The binder covers a mostly helical surface of the pyocin activator protein PrtN from Moraxellaceae. Near the target's N terminus, phenylalanine, methionine and leucine side chains form a hydrophobic patch. Alongside it lie a helix end that offers backbone groups for hydrogen bonding, and a C-terminal helix that mixes nonpolar and acidic residues.

Target sequence, which may be one domain of the protein: MTNFNTEQMLIMRYGFTPLIPLDKVASDYLPPLTKTELHRKAKHGQLGFSVVNNGSDGKPAYYVPLASLVAWIDHEIDEANSDHLAMQA

Starting design, a minibinder of 93 residues: MSKLERRKNFLKGLKNLYEGMPEGLKKGYELIEILKELSKSGDKKLSKKAKKALKLNIKMTKENKEFFANTSDEAKEFIEFVEEQVEELEKEQ

Backbone model:
């Protein structure tokens, strides 16, 4: 069973910032997507983690709150650990 | 999105997170060198602020180094574990 400090790992990668640009998160965690497709998925909540739009009219600026990325990673860690236990049973 | 696709995305993110730790340490060491140079400035206000920032950055870099040393083996093992899960999921297709 894994007990990581996910927040500290993220801070080491992205720096201490409450908001990470979506493009950086996408390049790290998602398959290659066009900017249009990435923004469409962000707008419709289809990425698996929360995003915020801090842009002006007609020019969205999507960011991922650090806490949202922590929660997403911790959830995936839990899922992977649960799958391992089920496979061993 | 299938479980296989989700797990492959997660695995990609884990590897990037793992590699981000030594990159973070490298940036900490680089900032230390910059702050050491600024600490030698003839501008006394700048030098005083640079020395304060240097002390904080050294402390943060030391804490991050200890964190990486304590975490790196477990993180690498977990990445291998997820790689095996991806391989098993691929066989089930």
């Amino acid at each position: 069973m894994t007990n990581f400090n996910t927040e500290q790992m993220l801070i080491m990668r992205y720096g201490f910032t409450p908001l990470i640009p979506l493009d950086k998160v996408a390049s790290d965690y998602l398959p290659p997507l066009t900017k249009t497709e990435l923004h469409r998925k962000a707008k419709h909540g289809q990425l698996g983690f929360s995003v915020v739009n801090n842009g002006s009219d007609g020019k969205p600026a999507y960011y991922v709150p650090l806490a949202s990325l922590v929660a997403w990673i911790d959830h995936e860690i839990d899922e992977a650990n649960s799958d391992h236990l089920a496979m061993q049973a | 999105m299938s479980k296989l696709e989700r797990r492959k995305n997660f695995l990609k993110g884990l590897k990037n997170l793992y590699e981000g730790m030594p990159e973070g340490l490298k940036k900490g060491y680089e900032l230390i060198e910059i702050l050491k140079e600024l600490s030698k400035s003839g501008d006394k206000k700048l030098s005083k602020k640079a020395k304060k920032a240097l002390k904080l950055n050294i402390k943060m870099t030391k804490e991050n180094k200890e964190f990486f040393a304590n975490t790196s083996d477990e993180a690498k093992e977990f990445i291998e574990f997820v790689e095996e899960q991806v391989e098993e999921l691929e066989k089930e297709q």

Two binder helices meet this surface. Helix 1 runs from the target's acidic Glu76 and Asp83, past its Asp28, to its Met9 and Met12. Helix 2 returns across the target's Gln8 and Phe4 to its Ala80 and His84. All structures here are computed, and every verdict on binding is a prediction drawn from the modeled interface, with nothing measured.

## Variant 1: position 81

The first variant has methionine in place of Phe81, a helix 2 residue that rests against the target's Ala80 and His84. It is predicted to bind more tightly than the starting design and becomes the best design so far. Methionine touches the same residues, so the contacts do not explain the gain, though a flexible chain may fit here more easily than a ring.

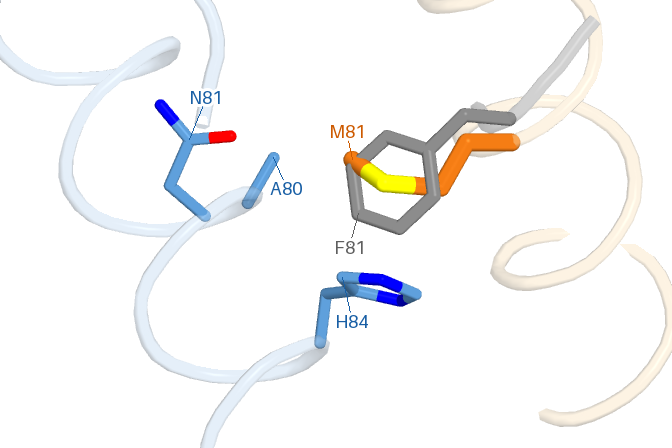
Methionine in place of Phe81 near target Ala80, Asn81 and His84, with the old side chain gray, the new one orange and the target's residues blue. Dashes in these pictures mark polar contacts in a single prediction; the text counts only contacts that most of the models share.

## Variant 2: position 64

Isoleucine in place of Asn64 removes a helix 2 amide that hydrogen bonds to target Gln8 and lies against target Met12. Predicted binding is about the same, and the mutation is not kept. Isoleucine only grazes Met12. The binder's Met21 loses its contacts while its Tyr18 and Phe68 reach target Met9, so gains may offset losses.

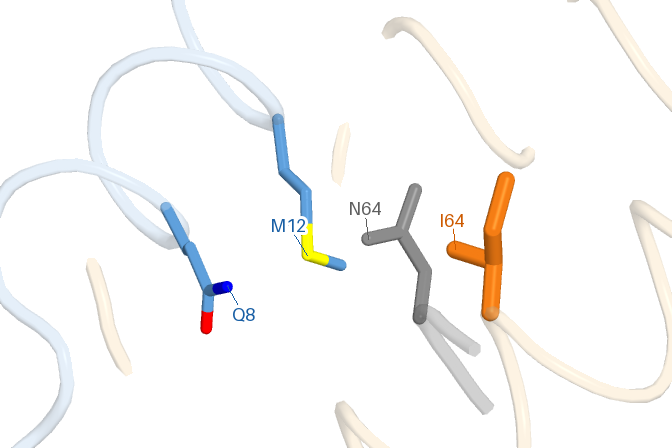
Isoleucine in place of Asn64, with target Gln8 and Met12.

## Variant 3: position 17

On helix 1, Leu17 sits against the target's Met9 and Leu10. With isoleucine in place of Leu17, the design is predicted to bind about as well as before, so leucine stays. Isoleucine keeps those contacts and adds target Arg13 and Tyr29, a reminder that touching more residues need not improve an interface.

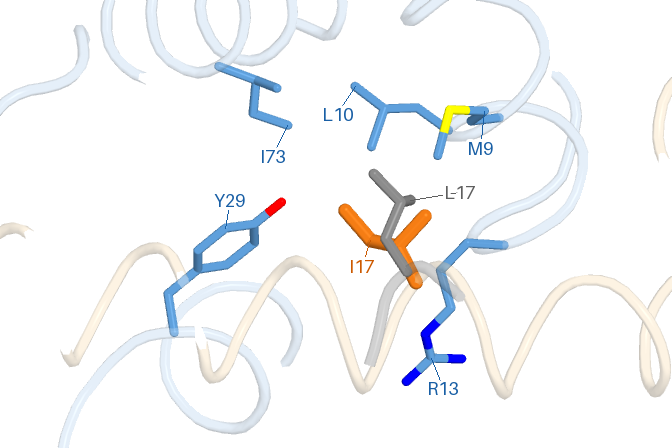
Isoleucine in place of Leu17, with target Met9, Leu10, Arg13, Tyr29 and Ile73.

## Variant 4: position 17

Methionine in place of Leu17 offers an unbranched chain to the same target residues, Met9 and Leu10. The prediction hardly moves, and leucine again stays. Methionine holds these partners and reaches target Ile73, while the binder's Met21 leaves target Met9 and its Thr71 leaves target Phe4. The site seems to accept nonpolar side chains of similar size.

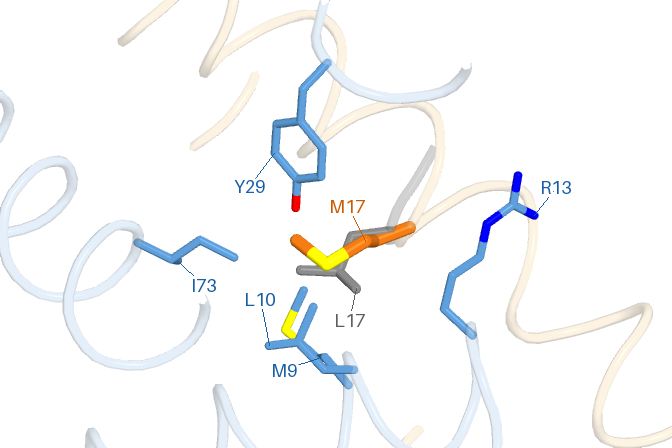
Methionine in place of Leu17, with target Met9, Leu10, Arg13, Tyr29 and Ile73.

## Variant 5: position 85

This variant carries leucine in place of Gln85, which touches target Ala80 from helix 2 and hydrogen bonds to its backbone. Binding is predicted to be essentially unchanged, and glutamine is retained. Leucine lies against target Ala80 and Asp83, and the binder's Glu88 meets target Met87. The added packing may make up for the missing hydrogen bond.

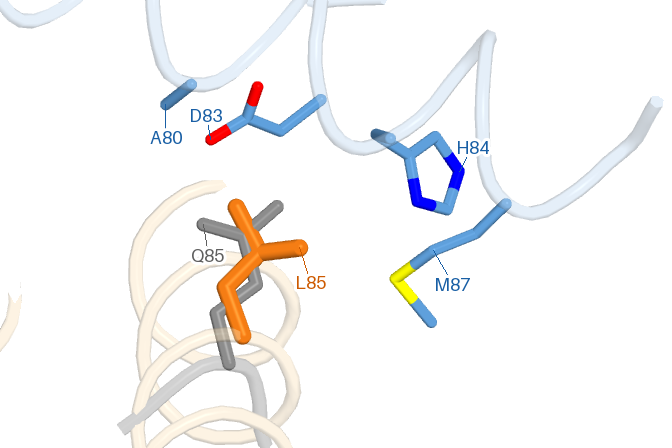
Leucine in place of Gln85, with target Ala80, Asp83, His84 and Met87.

## Variant 6: positions 1 and 6

Two mutations come together: isoleucine in place of Met1 and aspartate in place of Arg6. Met1 lies in a loop with no lasting target contact, whereas Arg6, on helix 1, forms salt bridges with target Glu76 and Glu79. The pair is predicted to impair binding severely and is dropped. The model cannot place this binder reliably. Repulsion between aspartate and the acidic helix is a likely cause, although neither mutation is tested alone.

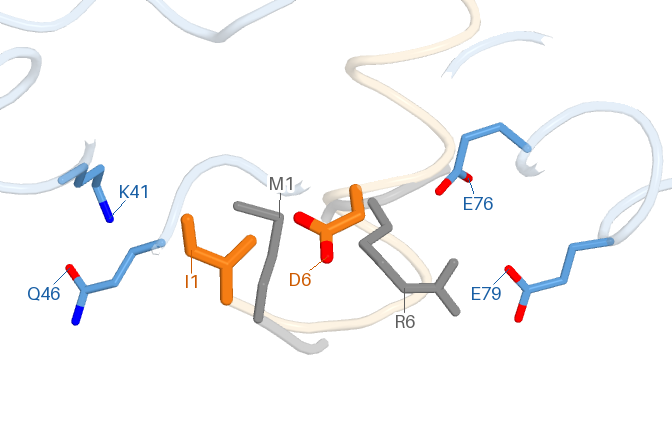
Aspartate in place of Arg6 and isoleucine in place of Met1, with target Lys41, Gln46, Glu76 and Glu79.

## Variant 7: position 10

Asparagine in place of Phe10 changes a helix 1 residue that leans on the target's Glu76 and Ile77. The variant is predicted to bind more weakly and is set aside. Asparagine still touches Glu76 but loses Ile77, and the binder's Gln85 no longer rests on target Ala80. A short polar side chain is probably poor cover for a nonpolar isoleucine.

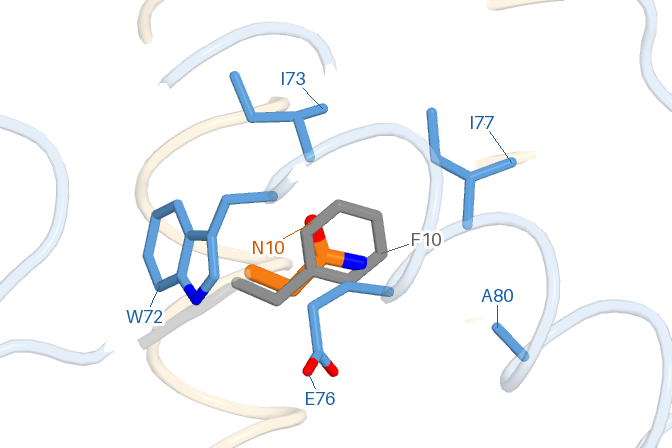
Asparagine in place of Phe10, with target Trp72, Ile73, Glu76, Ile77 and Ala80.

## Variant 8: position 63

Glu63, on helix 2, only brushes target Gln8. Isoleucine in place of Glu63 makes no appreciable difference to predicted binding and is not adopted. Its contact with Gln8 is just as faint, which suggests a position on the rim of the interface. The salt bridge from binder Arg6 to target Glu79 disappears at no evident cost.

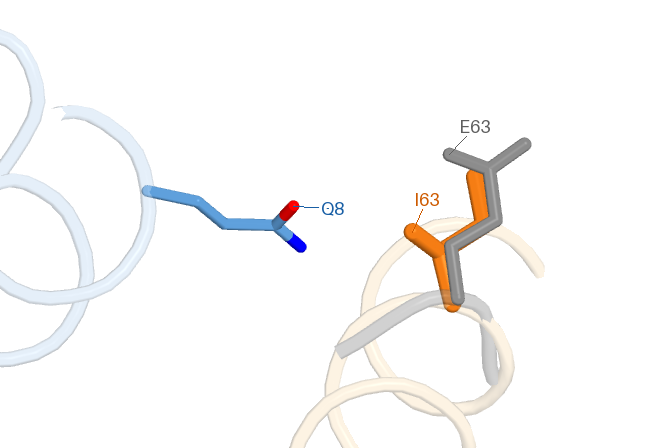
Isoleucine in place of Glu63, with target Gln8.

## Variant 9: positions 7 and 21

Helix 1 receives valine in place of Arg7 and tyrosine in place of Met21. Arg7 lies over target Ala80 and forms a salt bridge with target Asp83, while Met21 touches target Met9 and Met12. This variant is predicted to bind far more weakly, and neither mutation is kept.

Tyrosine retains methionine's partners, but valine has no steady hold on the target. The binder's Arg6, Phe67 and Thr71 also lose contacts. The missing charge at position 7 plausibly matters, but the bulkier tyrosine may contribute too.

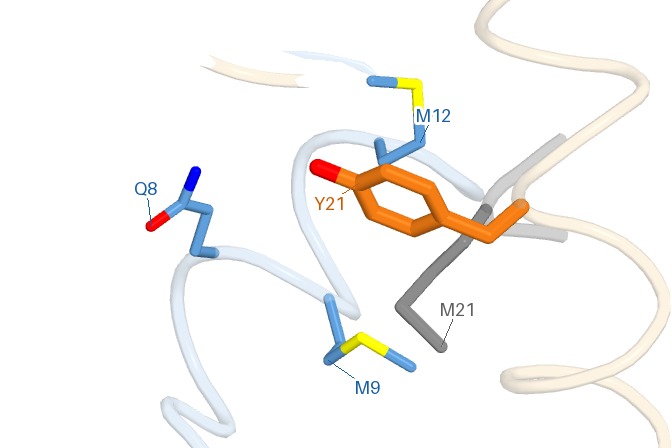
Tyrosine in place of Met21, with target Gln8, Met9 and Met12.

## Variant 10: positions 9 and 24

Here helix 1 has isoleucine in place of Asn9, which contacts target Leu30, and serine in place of Gly24, which skims target Met12. Together they are predicted to impair binding, and both are discarded. Isoleucine meets the target's Tyr29, Pro31 and Trp72, and serine touches Met12 and hydrogen bonds to its backbone. Binder Asn64 loses its hydrogen bond to target Gln8, but variant 2 tolerates that loss, so the contacts give no clear explanation.

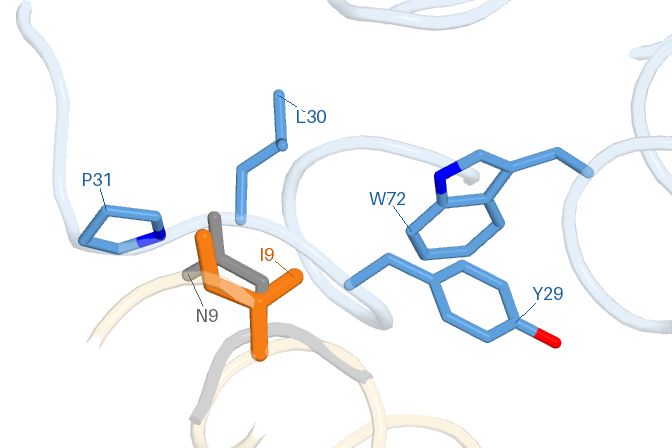
Isoleucine in place of Asn9, with target Tyr29, Leu30, Pro31 and Trp72.

## Variant 11: positions 10 and 74

Leucine in place of Phe10 is paired with aspartate in place of Glu74. Phe10 touches target Glu76 and Ile77. Glu74, on helix 2, lies against the target's Thr2 and Phe4 and hydrogen bonds to the backbone of its Asn3. The combination is predicted to improve binding, and both mutations join Met81 in the best design so far.

Leucine preserves the Ile77 contact that asparagine loses, while aspartate only just reaches Phe4. Elsewhere, binder Asn16 trades a hydrogen bond to the backbone of target Asp28 for bonds to the side chains of target Arg13 and Asp28, and binder Phe78 meets target Asn81. The binder may be seated a little differently, but neither mutation can be credited alone.

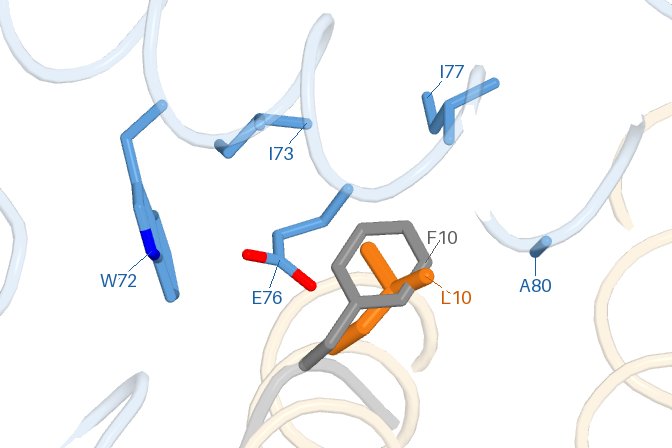
Leucine in place of Phe10, with target Trp72, Ile73, Glu76, Ile77 and Ala80.

## Variant 12: positions 7 and 71

This variant combines tyrosine in place of Arg7, the partner of target Ala80 and Asp83, with phenylalanine in place of Thr71, which touches target Phe4 from helix 2. Predicted binding is much weaker, and the pair is rejected. No dependable model of the complex emerges. Loss of the salt bridge, crowding near Phe4, or both could be responsible.

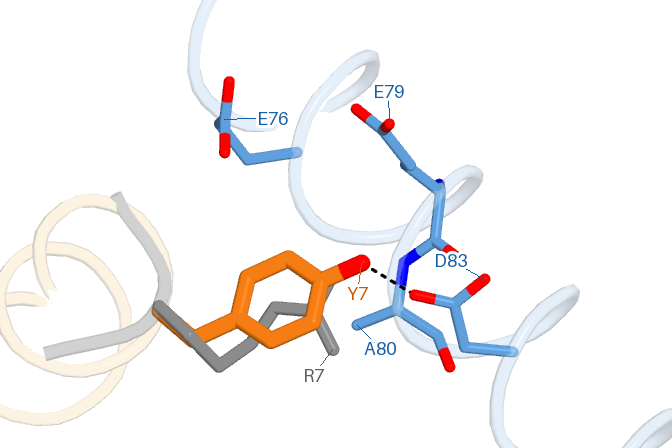
Tyrosine in place of Arg7, with target Glu76, Glu79, Ala80 and Asp83.

## Variant 13: position 63

In the best design so far, Glu63 makes no persistent contact with the target. Tryptophan in place of Glu63 leaves predicted binding about where it is, and glutamate remains. Even this large ring merely grazes target Gln8, so the position probably lies too far out to contribute.

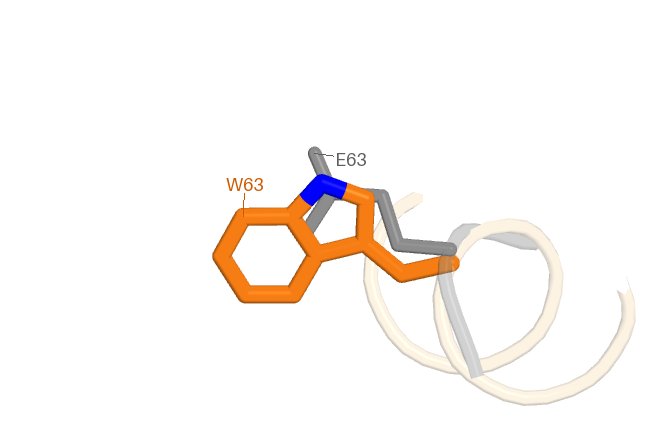
Tryptophan in place of Glu63, with no target residue near enough to be drawn.

## Variant 14: position 7

Asparagine in place of Arg7 is a single mutation at the residue that touches target Ala80 and pairs with target Asp83. It is predicted to impair binding greatly, and arginine stays. The binder's placement becomes too uncertain for new contacts to be described. With no second mutation involved, the result points to position 7 itself, where a short neutral amide presumably lacks the reach and charge to engage Asp83.

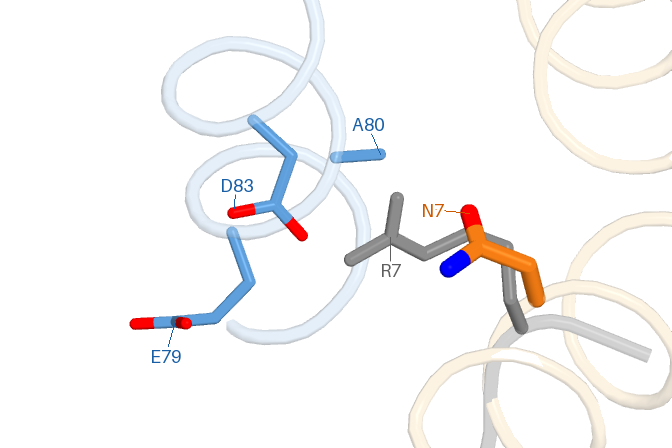
Asparagine in place of Arg7, with target Glu79, Ala80 and Asp83.

## Variant 15: position 64

Methionine in place of Asn64 alters the residue that hydrogen bonds to target Gln8 and contacts target Met12. The design is predicted to bind more weakly, so asparagine is retained. Methionine touches Met12 without the hydrogen bond, but isoleucine also lacks that bond and is tolerated. The longer chain may instead disturb the fit: binder Leu25 loses Met12, and binder Asn16 reverts to bonding with the backbone of target Asp28.

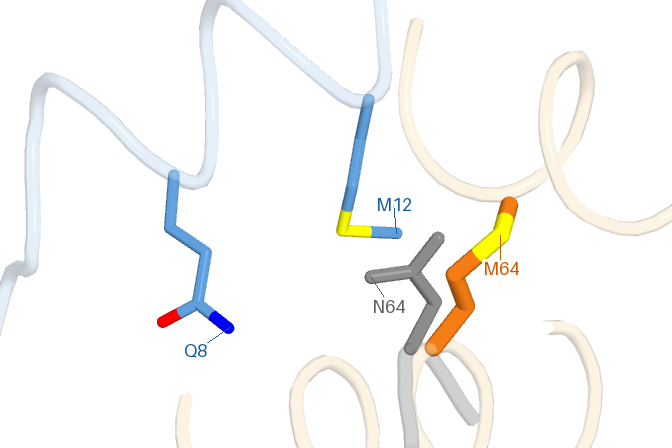
Methionine in place of Asn64, with target Gln8 and Met12.

## Variant 16: position 17

Isoleucine in place of Leu17 returns in the newer background, where leucine touches the target's Met9, Leu10 and Arg13. No real change in binding is predicted, and the mutation is not carried forward. Isoleucine again adds target Tyr29. Binder Asn16 reverts as in variant 15, suggesting that this switch alone does not decide an outcome.

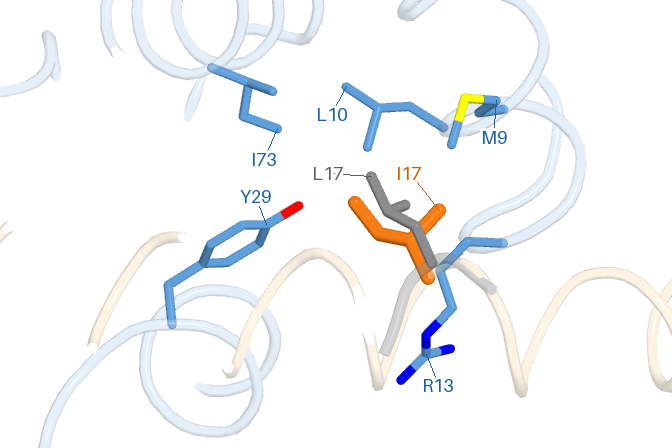
Isoleucine in place of Leu17, with target Met9, Leu10, Arg13, Tyr29 and Ile73.

## Variant 17: position 75

Ala75, on helix 2, touches Phe4 in the target's N-terminal loop. With leucine in place of Ala75, the variant is predicted to bind more tightly and becomes the best design so far. Leucine contacts the same ring, and the neighboring binder residue Asp74 now settles against it too. The larger nonpolar side chain probably buries Phe4 more fully than a methyl group can.

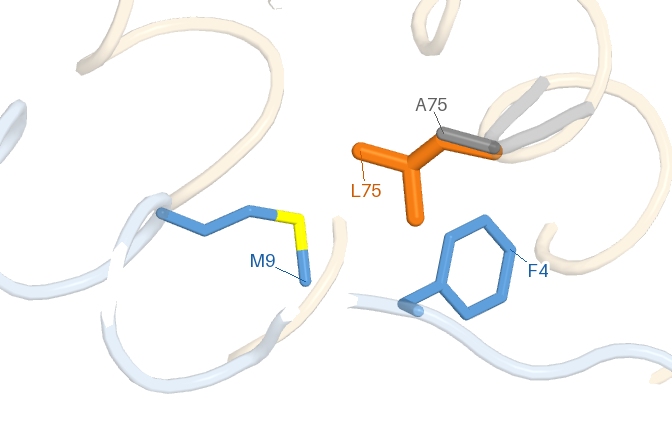
Leucine in place of Ala75, with target Phe4 and Met9.

## Variant 18: positions 7 and 85

Lysine in place of Arg7 accompanies leucine in place of Gln85. Both original residues touch target Ala80, with Gln85 bonded to its backbone and Arg7 paired with target Asp83. The variant is predicted to bind about as tightly as the best design so far, which stands. Lysine keeps the Ala80 contact and the salt bridge, and leucine lies against target Ala80, Asp83 and Met87. Since this leucine makes little difference in variant 5, lysine appears to be an adequate substitute for arginine.

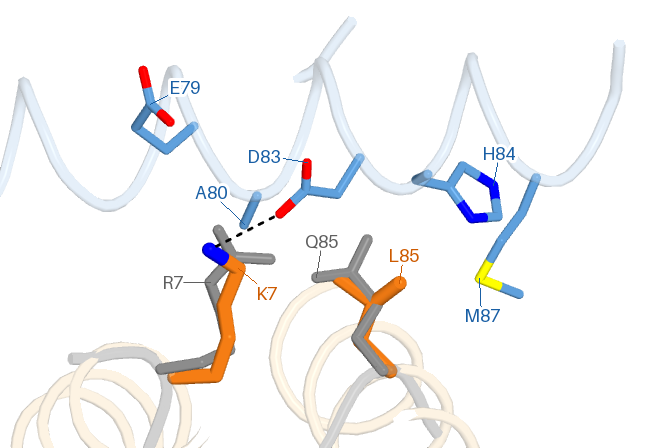
Leucine in place of Gln85 and lysine in place of Arg7, with target Glu79, Ala80, Asp83, His84 and Met87.

## The final design and what the target favors

The best design overall is variant 17, which has leucine in place of Phe10, aspartate in place of Glu74, leucine in place of Ala75 and methionine in place of Phe81. It is predicted to bind far more tightly than the starting design, and its interface is modeled with confidence.

Final sequence: MSKLERRKNLLKGLKNLYEGMPEGLKKGYELIEILKELSKSGDKKLSKKAKKALKLNIKMTKENKEFFANTSDDLKEFIEMVEEQVEELEKEQ

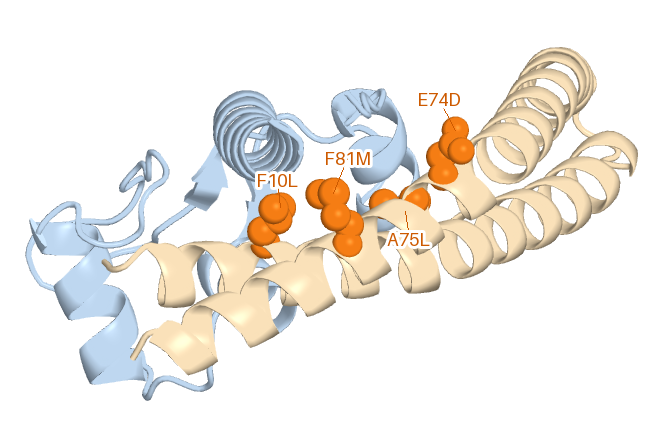
The whole final complex, with the target pale blue, the binder pale orange and the side chains that differ from the start as orange spheres.

Opposite the target's acidic helix, the predictions favor long, positively charged side chains. The evidence is clearest at binder position 7, where arginine or lysine pairs with target Asp83 and every variant with an uncharged residue fares far worse. The binder's Lys3 and Arg6 extend this charge pairing.

Over the target's nonpolar surface, they favor medium-sized hydrophobic residues: leucine at position 75 against target Phe4, methionine at 81 against target Ala80 and His84, and a nonpolar residue at 10 against target Ile77, with leucine doing best when paired with Asp74. Position 17 accepts leucine, isoleucine or methionine. The binder's Met21, Leu25, Phe67, Thr71 and Phe78 complete the cover of the hydrophobic patch, and its Lys12 and Asn16 supply hydrogen bonds around target Asp28, though no variant tests any of these alone.

Positions 63 and 85 offer no predicted gain from the substitutions tried. The changes to avoid, according to the predictions, are removing the positive charge at 7, placing a small polar residue at 10 or methionine at 64, and probably putting an acid at 6.